Target, a glutathione-dependent formaldehyde-activating enzyme from Alphaproteobacteria: MATTGKCHCGAISWSADGPPEHHAVCHCSDCRRWSGAPMVGWIAWRADRVTINGATARYHSSQHGTREFCGACGTGLFYRNPEVLPGIIDIQSGTLDDPESQPPGAQIMVKERLGWAPGIADLPAFQTYPGVD

Starting antibody Fv, heavy chain (HC) and light chain (LC): VH: QVQLQQPGAELVKPGASVKLSCKASGYTFTDHLLNWVKQRPGQGLEWIGNVYPSDGDTNYNEKFKNKATLTVDTSSSTAYMQLSSLTSDDSAFYYCVRNKGYAFDYWGQGTLVTVSA VL: EIVMTQAAPSVPVTPGESVSISCRSSKSLLVIGRFSALNWFLQRPGQSPQLLIYRASNRASGVPDRFSGSGSETAFTLRTSRVEAEDVGVYYCMQTVDIHVTFGSGTKLELK

This is the structural model for those sequences.
Amino acid sequence: MATTGKCHCGAISWSADGPPEHHAVCHCSDCRRWSGAPMVGWIAWRADRVTINGATARYHSSQHGTREFCGACGTGLFYRNPEVLPGIIDIQSGTLDDPESQPPGAQIMVKERLGWAPGIADLPAFQTYPGVD
Amino acid sequence: QVQLQQPGAELVKPGASVKLSCKASGYTFTDHLLNWVKQRPGQGLEWIGNVYPSDGDTNYNEKFKNKATLTVDTSSSTAYMQLSSLTSDDSAFYYCVRNKGYAFDYWGQGTLVTVSA
Amino acid sequence: EIVMTQAAPSVPVTPGESVSISCRSSKSLLVIGRFSALNWFLQRPGQSPQLLIYRASNRASGVPDRFSGSGSETAFTLRTSRVEAEDVGVYYCMQTVDIHVTFGSGTKLELK
């Protein structure tokens, strides 16, 4: 059973065979800044289980860590680090075609979590926009 | 045994360029990154940039972006750094060093570049 | 850019004494929560730097067991338990968490 995803414009797509190694929400400041988001979901497979279609753009966020994204639409997609994640590819879970099928099992780097992030569930919630529901 | 061989010295004139070599042996050249480090005599260490030997990609300290050019020749397992438009401020030791697993584990012996009229 | 601070520019020692050298970073050096990407080097007079400690606490191959490293995130210590004459030189800390690696200014270990 294959899990699939793509960037916003569709130029980059991916598929993964079998169950993921893990799915976690990362709160580290590096992930937040690179993605422009308050937290980032990462779903991981062994790299030999993943097929990527299309050519990604690359950004070396550290000497051993590489972030990959769509050069056309800017969607962040992959993270690789062969020194600390040998044989693993992390995939931004917001790129899943069916994001409800694979919920995260953990939060990581909560020591850098935004102080307001745990309280998101307590904010006023609208089905669409304020004054439209 | 892992070795990074560098020539011991280069004497060059102001305004010229020099190309420093770093020949690697004892490991698969394309498996690990190489970094270049500057040290003026009696002073501290300063990172210049790195190169990924597998594809030739590079990153530079902004201070050296218009001074240094890093290349590799995988057929000879050799990394190169070209320094351009030399001034007396460029007189220093220049080291190549391997980065394996977040460790700068093997250093070349360094090339002393002396810029004099 | 991550600033690496070694507050002591020199430490005088008598052979056989224990010594500690400190290093602080302006930002956490943790790599994916697993280790701190901090290196310690010794540069003896007239030589290139030699790796002593990597990932904050791991001794490099061939380094005597009297050397040890400790600390995590932003504060790090190199210790040597019985200083020998060959330990004289300048000790540098350096981070590799970022693509732009940075060094401390060095701490010179001098015989009294």

The site spans the target's strand residues Arg58, Tyr59, His60 and Tyr79, its Ser61–His64 loop, and further loop residues including Asn81, Glu83 and Val84. Antibody positions are numbered sequentially along each chain and marked HC or LC; unmarked residues belong to the target. All structures and binding effects here are computed, not measured. Each trial modifies the best design so far and is compared with it.

## Trial 1

HC Asn59 grazes His60, and LC Asp98 brushes Ser61, Ser62 and Gln63. What do HC N59I and LC D98F mean for binding?

Prediction: Greatly reduced binding.

No reliable pose emerges, so contacts cannot explain the loss. The starting design stays.

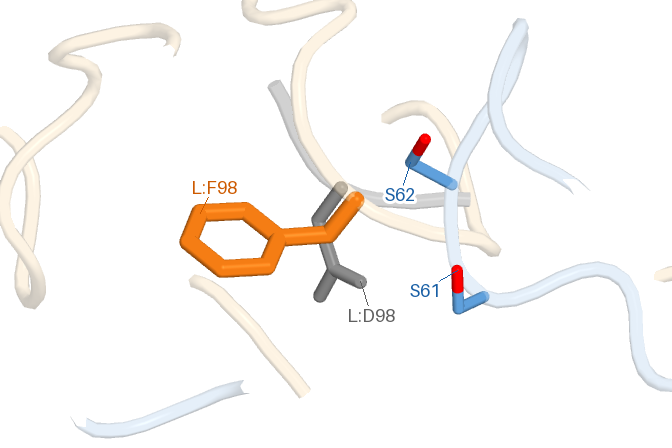
LC D98F near Ser61 and Ser62, with the old side chain gray, the new one orange and target residues blue. These views use one predicted model apiece and draw its polar contacts as dashes; the description keeps to bonds found in a majority of the models.

## Trial 2

HC Asp55 forms a salt bridge with Arg58. LC Ile99 packs against Ser62 and Gln63, its backbone hydrogen-bonding to the latter. With HC D55E and LC I99R, does binding drop?

Prediction: No, it climbs.

HC Glu55 rests against Arg58 without the salt bridge. LC Arg99 lies along Tyr59, Ser61 and Ser62 and hydrogen-bonds to the His60 backbone. Arginine's reach and polar tip may suit this stretch, though neither change is tested alone. Both are kept.

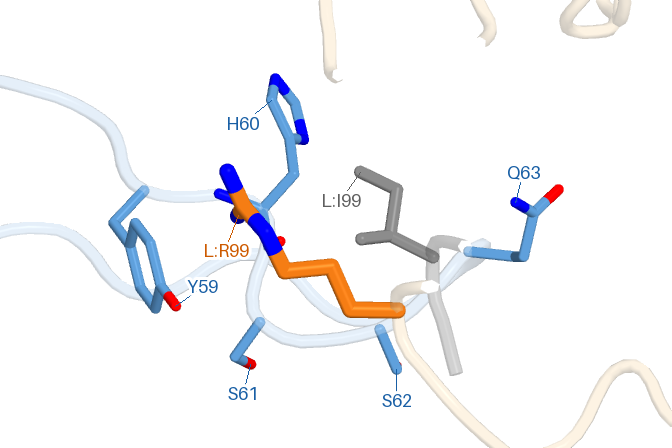
LC I99R beside Tyr59, His60, Ser61, Ser62 and Gln63.

## Trial 3

HC Tyr52 packs against His60 and Gln63 and bonds to the loop's backbone. HC Tyr102 contacts His64, Asn81 and Glu83, while HC Asn59 grazes His60 and LC Arg55 grazes Glu83. Which way do HC Y52R, N59H and Y102L with LC R55D push binding?

Prediction: Steeply downward.

The complex cannot be modelled with confidence. Losing two well-engaged tyrosines is a plausible cause, as is placing an acid near Glu83. The variant is dropped.

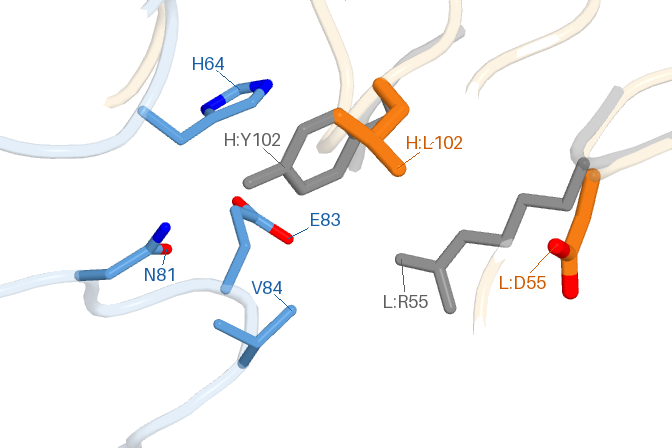
HC Y102L and LC R55D, overlaid on the earlier design's pose, near His64, Asn81, Glu83 and Val84.

## Trial 4

HC Leu33 and LC Val101 both press against Gln63. Could you say whether HC L33K with LC V101A improves or spoils binding?

Prediction: It spoils it badly.

There is no dependable pose. Adding a charge and shortening a side chain may undo the nonpolar packing around Gln63. Neither change is kept.

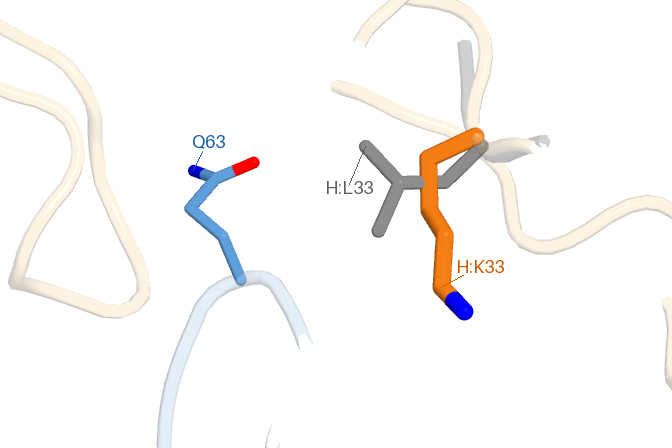
HC L33K beside Gln63.

## Trial 5

HC Asn59 and LC Arg55 only skim His60 and Glu83, respectively. How does binding respond to HC N59R and LC R55F?

Prediction: It is sharply reduced.

Without a trustworthy pose the cause is unclear, but lightly touching positions are evidently not always free to vary. The pair is discarded.

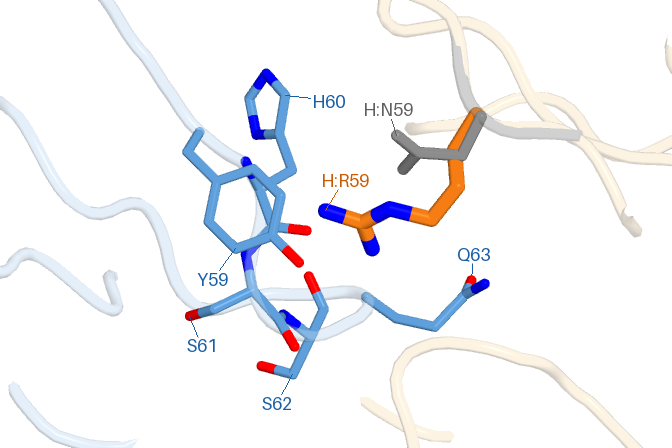
HC N59R, overlaid on the earlier design's pose, near the target stretch from Tyr59 to Gln63.

## Trial 6

HC Asn59 grazes His60, and LC Ile32 packs against Val84. Does binding fall with HC N59I and LC I32H?

Prediction: No, it rises.

HC Ile59 packs against His60. LC His32 keeps the Val84 contact and adds packing and a hydrogen bond with Tyr79, probably because its ring offers both a flat face and polar nitrogens. HC N59I also appears in Trial 1, so its fortunes seem to depend on the surrounding changes. Both changes carry forward.

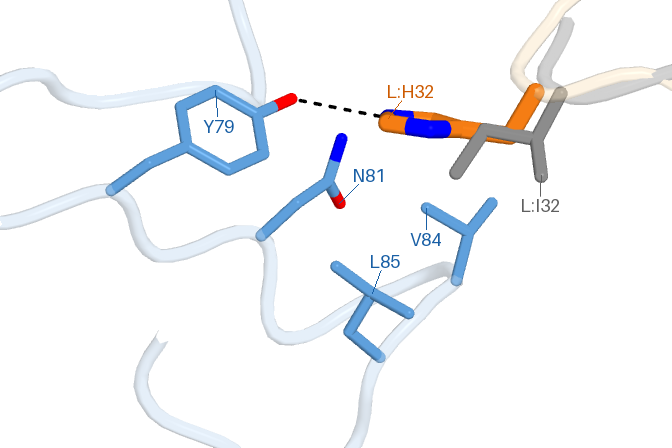
LC I32H among Tyr79, Asn81, Val84 and Leu85.

## Trial 7

LC Thr96 has no lasting target contact, and LC Asp98 brushes Ser61 through Gln63. In which direction do LC T96N and D98F move binding?

Prediction: Nowhere much; it stays about level.

LC Asn96 skims Gln63, and LC Phe98 forms a backbone-to-backbone hydrogen bond with it. However, HC Asn35 and HC Tyr52 lose a hydrogen bond and packing with Gln63, respectively, so gains and losses may cancel. The best design so far stands.

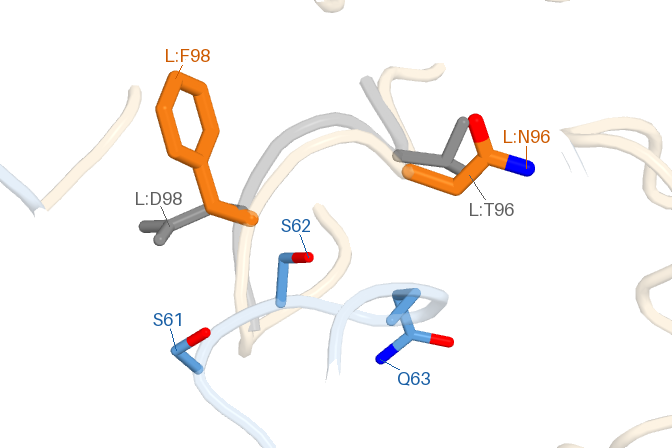
LC D98F and T96N near Ser61, Ser62 and Gln63.

## Trial 8

HC Tyr52 engages His60, Ser62 and Gln63, and HC Ile59 rests on His60. LC Arg34 packs against Val84 and bonds to its backbone, while LC Arg99 contacts Tyr59, His60 and Ser62. Would HC Y52G and I59M with LC R34L and R99N help or harm binding?

Prediction: They harm it severely.

HC Met59 and LC Asn99 still make good contact, but HC Gly52 holds nothing steadily, and LC Leu34 touches Val84 without the hydrogen bond. The missing tyrosine ring is a likely contributor, though not isolated. None is kept.

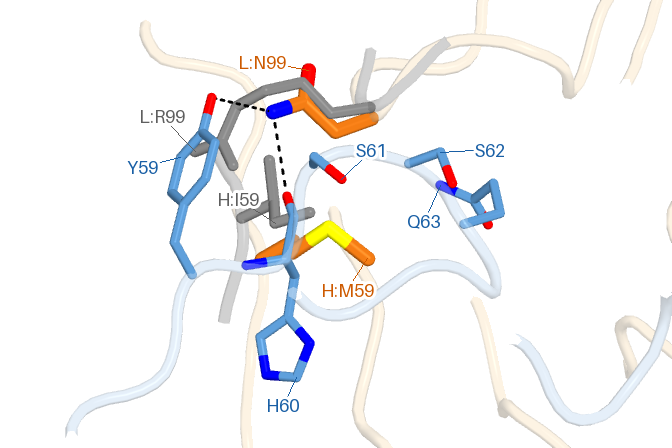
LC R99N and HC I59M along the target stretch from Tyr59 to Gln63.

## Trial 9

HC Asn50 grazes Gln63, HC Asn99 hydrogen-bonds to Gln63 and His64, HC Phe104 has no stable contact, and LC Asp98 brushes Ser61 through Gln63. What is the consequence of HC N50S, N99D and F104Y with LC D98F?

Prediction: Enhanced binding.

HC Ser50 hydrogen-bonds to Gln63, HC Asp99 retains only the His64 bond, and HC Tyr104 skims Gln63. The backbones of LC Phe98 and LC Arg99 also bond to Gln63. Some other contacts go, but the rearranged network may fit this glutamine better. Credit cannot be divided, and all four changes carry forward.

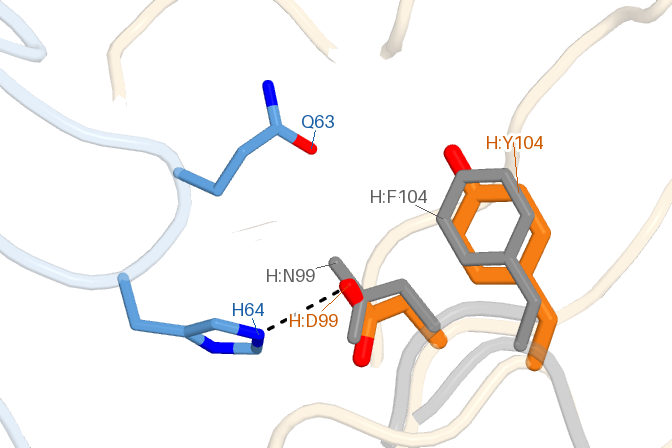
HC N99D and F104Y near Gln63 and His64.

## Trial 10

HC Tyr52 packs against His60 and bonds to the Gln63 backbone. HC Asp57 forms a salt bridge with Arg58, and both touches and hydrogen-bonds to His60. Do HC Y52D and D57S lower binding?

Prediction: Yes, it drops.

HC Asp52 loses steady contact. HC Ser57 preserves the His60 interactions and HC Glu55 takes over the salt bridge, which points toward the lost tyrosine as the larger cost. The variant is set aside.

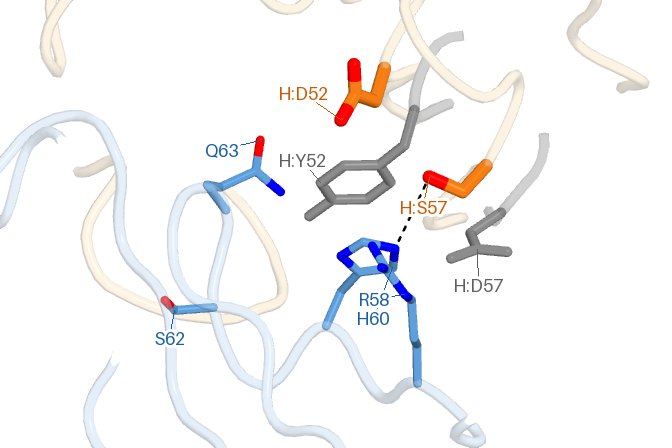
HC D57S and Y52D near Arg58, His60, Ser62 and Gln63.

## Trial 11

HC Asn35 and HC Tyr104 skim Gln63, HC Glu55 rests against Arg58, and LC Arg99 contacts Tyr59, His60 and Gln63. Where do HC N35G, E55Y and Y104L with LC R99S send binding?

Prediction: Downward.

HC Tyr55 still meets Arg58, but HC Gly35 and HC Leu104 fall out of regular contact. LC Ser99 keeps only its backbone bond to Gln63, presumably being too short to replace arginine at Tyr59 and His60. These changes are dropped.

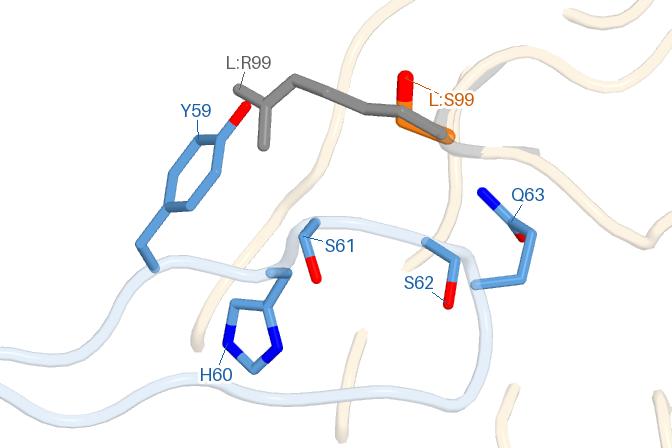
LC R99S beside the target stretch from Tyr59 to Gln63.

## Trial 12

HC Tyr52 engages His60 and the Gln63 backbone, while HC Tyr104 brushes Gln63. Could you tell whether HC Y52N with Y104D improves or spoils binding?

Prediction: It tends to spoil it.

Neither replacement holds a steady contact. These short polar side chains probably cannot span the distance the tyrosines cover. The best design so far is unchanged.

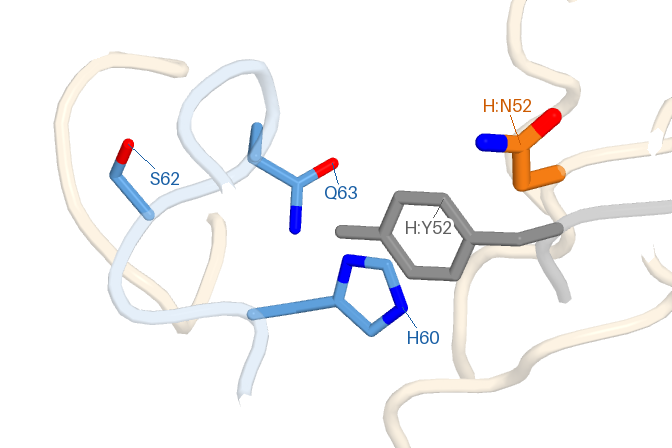
HC Y52N near His60, Ser62 and Gln63.

## Trial 13

HC Ser50 hydrogen-bonds to Gln63, and HC Gly101 grazes His64 and Glu83. LC Val97 grazes Ser62 and Gln63, and LC Arg99 contacts Tyr59, His60 and Gln63. What becomes of binding with HC S50W and G101F plus LC V97D and R99N?

Prediction: It is heavily reduced.

No convincing pose is found. Large rings replacing serine and glycine may crowd the target's loop, although any of the changes could contribute. All are discarded.

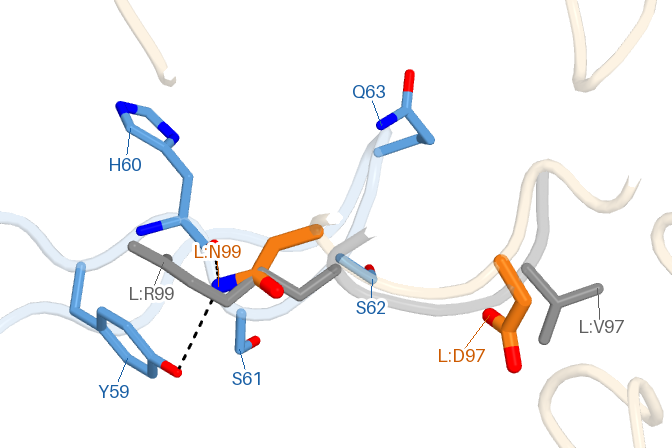
LC R99N and V97D near the target stretch from Tyr59 to Gln63.

## Trial 14

LC Thr96 skims Gln63. LC Arg99 packs against Tyr59 and bonds to the His60 backbone, while its own backbone bonds to Gln63. Does binding drop with LC T96S and R99P?

Prediction: Yes, steeply.

LC Ser96 still skims Gln63. LC Pro99 keeps the Gln63 bond and packs against Ser61 and Ser62, but loses Tyr59 and His60. Neighbouring LC Phe98 loses its backbone bond to Gln63, suggesting that rigid proline distorts this antibody loop. Neither change is kept.

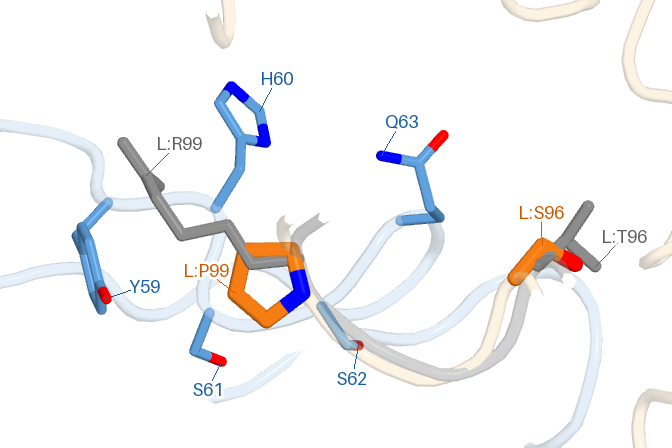
LC R99P and T96S near the target stretch from Tyr59 to Gln63.

## The final design

The overall best comes from Trial 9 and carries HC N50S, D55E, N59I, N99D and F104Y with LC I32H, D98F and I99R. Its interface is confidently modelled, and it is predicted to bind far better than the starting design.

Final sequence: VH: QVQLQQPGAELVKPGASVKLSCKASGYTFTDHLLNWVKQRPGQGLEWIGSVYPSEGDTIYNEKFKNKATLTVDTSSSTAYMQLSSLTSDDSAFYYCVRDKGYAYDYWGQGTLVTVSA VL: EIVMTQAAPSVPVTPGESVSISCRSSKSLLVHGRFSALNWFLQRPGQSPQLLIYRASNRASGVPDRFSGSGSETAFTLRTSRVEAEDVGVYYCMQTVFRHVTFGSGTKLELK

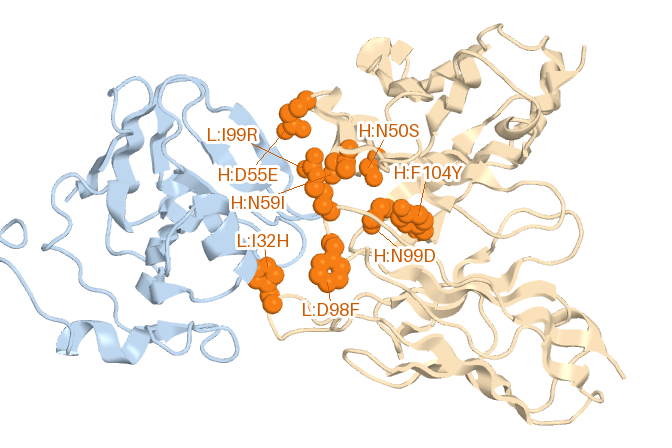
The whole final complex, with the target pale blue, the antibody pale orange and side chains that differ from the start as orange spheres.

## What this target wants

The predictions favor enclosing Gln63 with nonpolar packing from HC Leu33 and LC Val101, a small hydrogen-bonding side chain at HC Ser50, and backbone bonds from LC Phe98 and LC Arg99. The long arginine also reaches Tyr59 and His60. At His60 they favor an aromatic HC Tyr52 and a nonpolar HC Ile59, with acidic HC Asp57 pairing with Arg58.

HC Asp99 accepts a hydrogen bond from His64, and HC Tyr102 spans His64, Asn81 and Glu83. Around Val84, the favored arrangement has packing from LC Val31 and LC Phe35, a hydrogen bond from LC Arg34, and a polar ring at LC His32 that also meets Tyr79.

Since changes always come in groups, the cautions are inferences. The predictions argue against replacing HC Tyr52, shortening LC Arg99 or making it proline, adding charge at HC Leu33, and placing bulky rings at HC Ser50 and HC Gly101.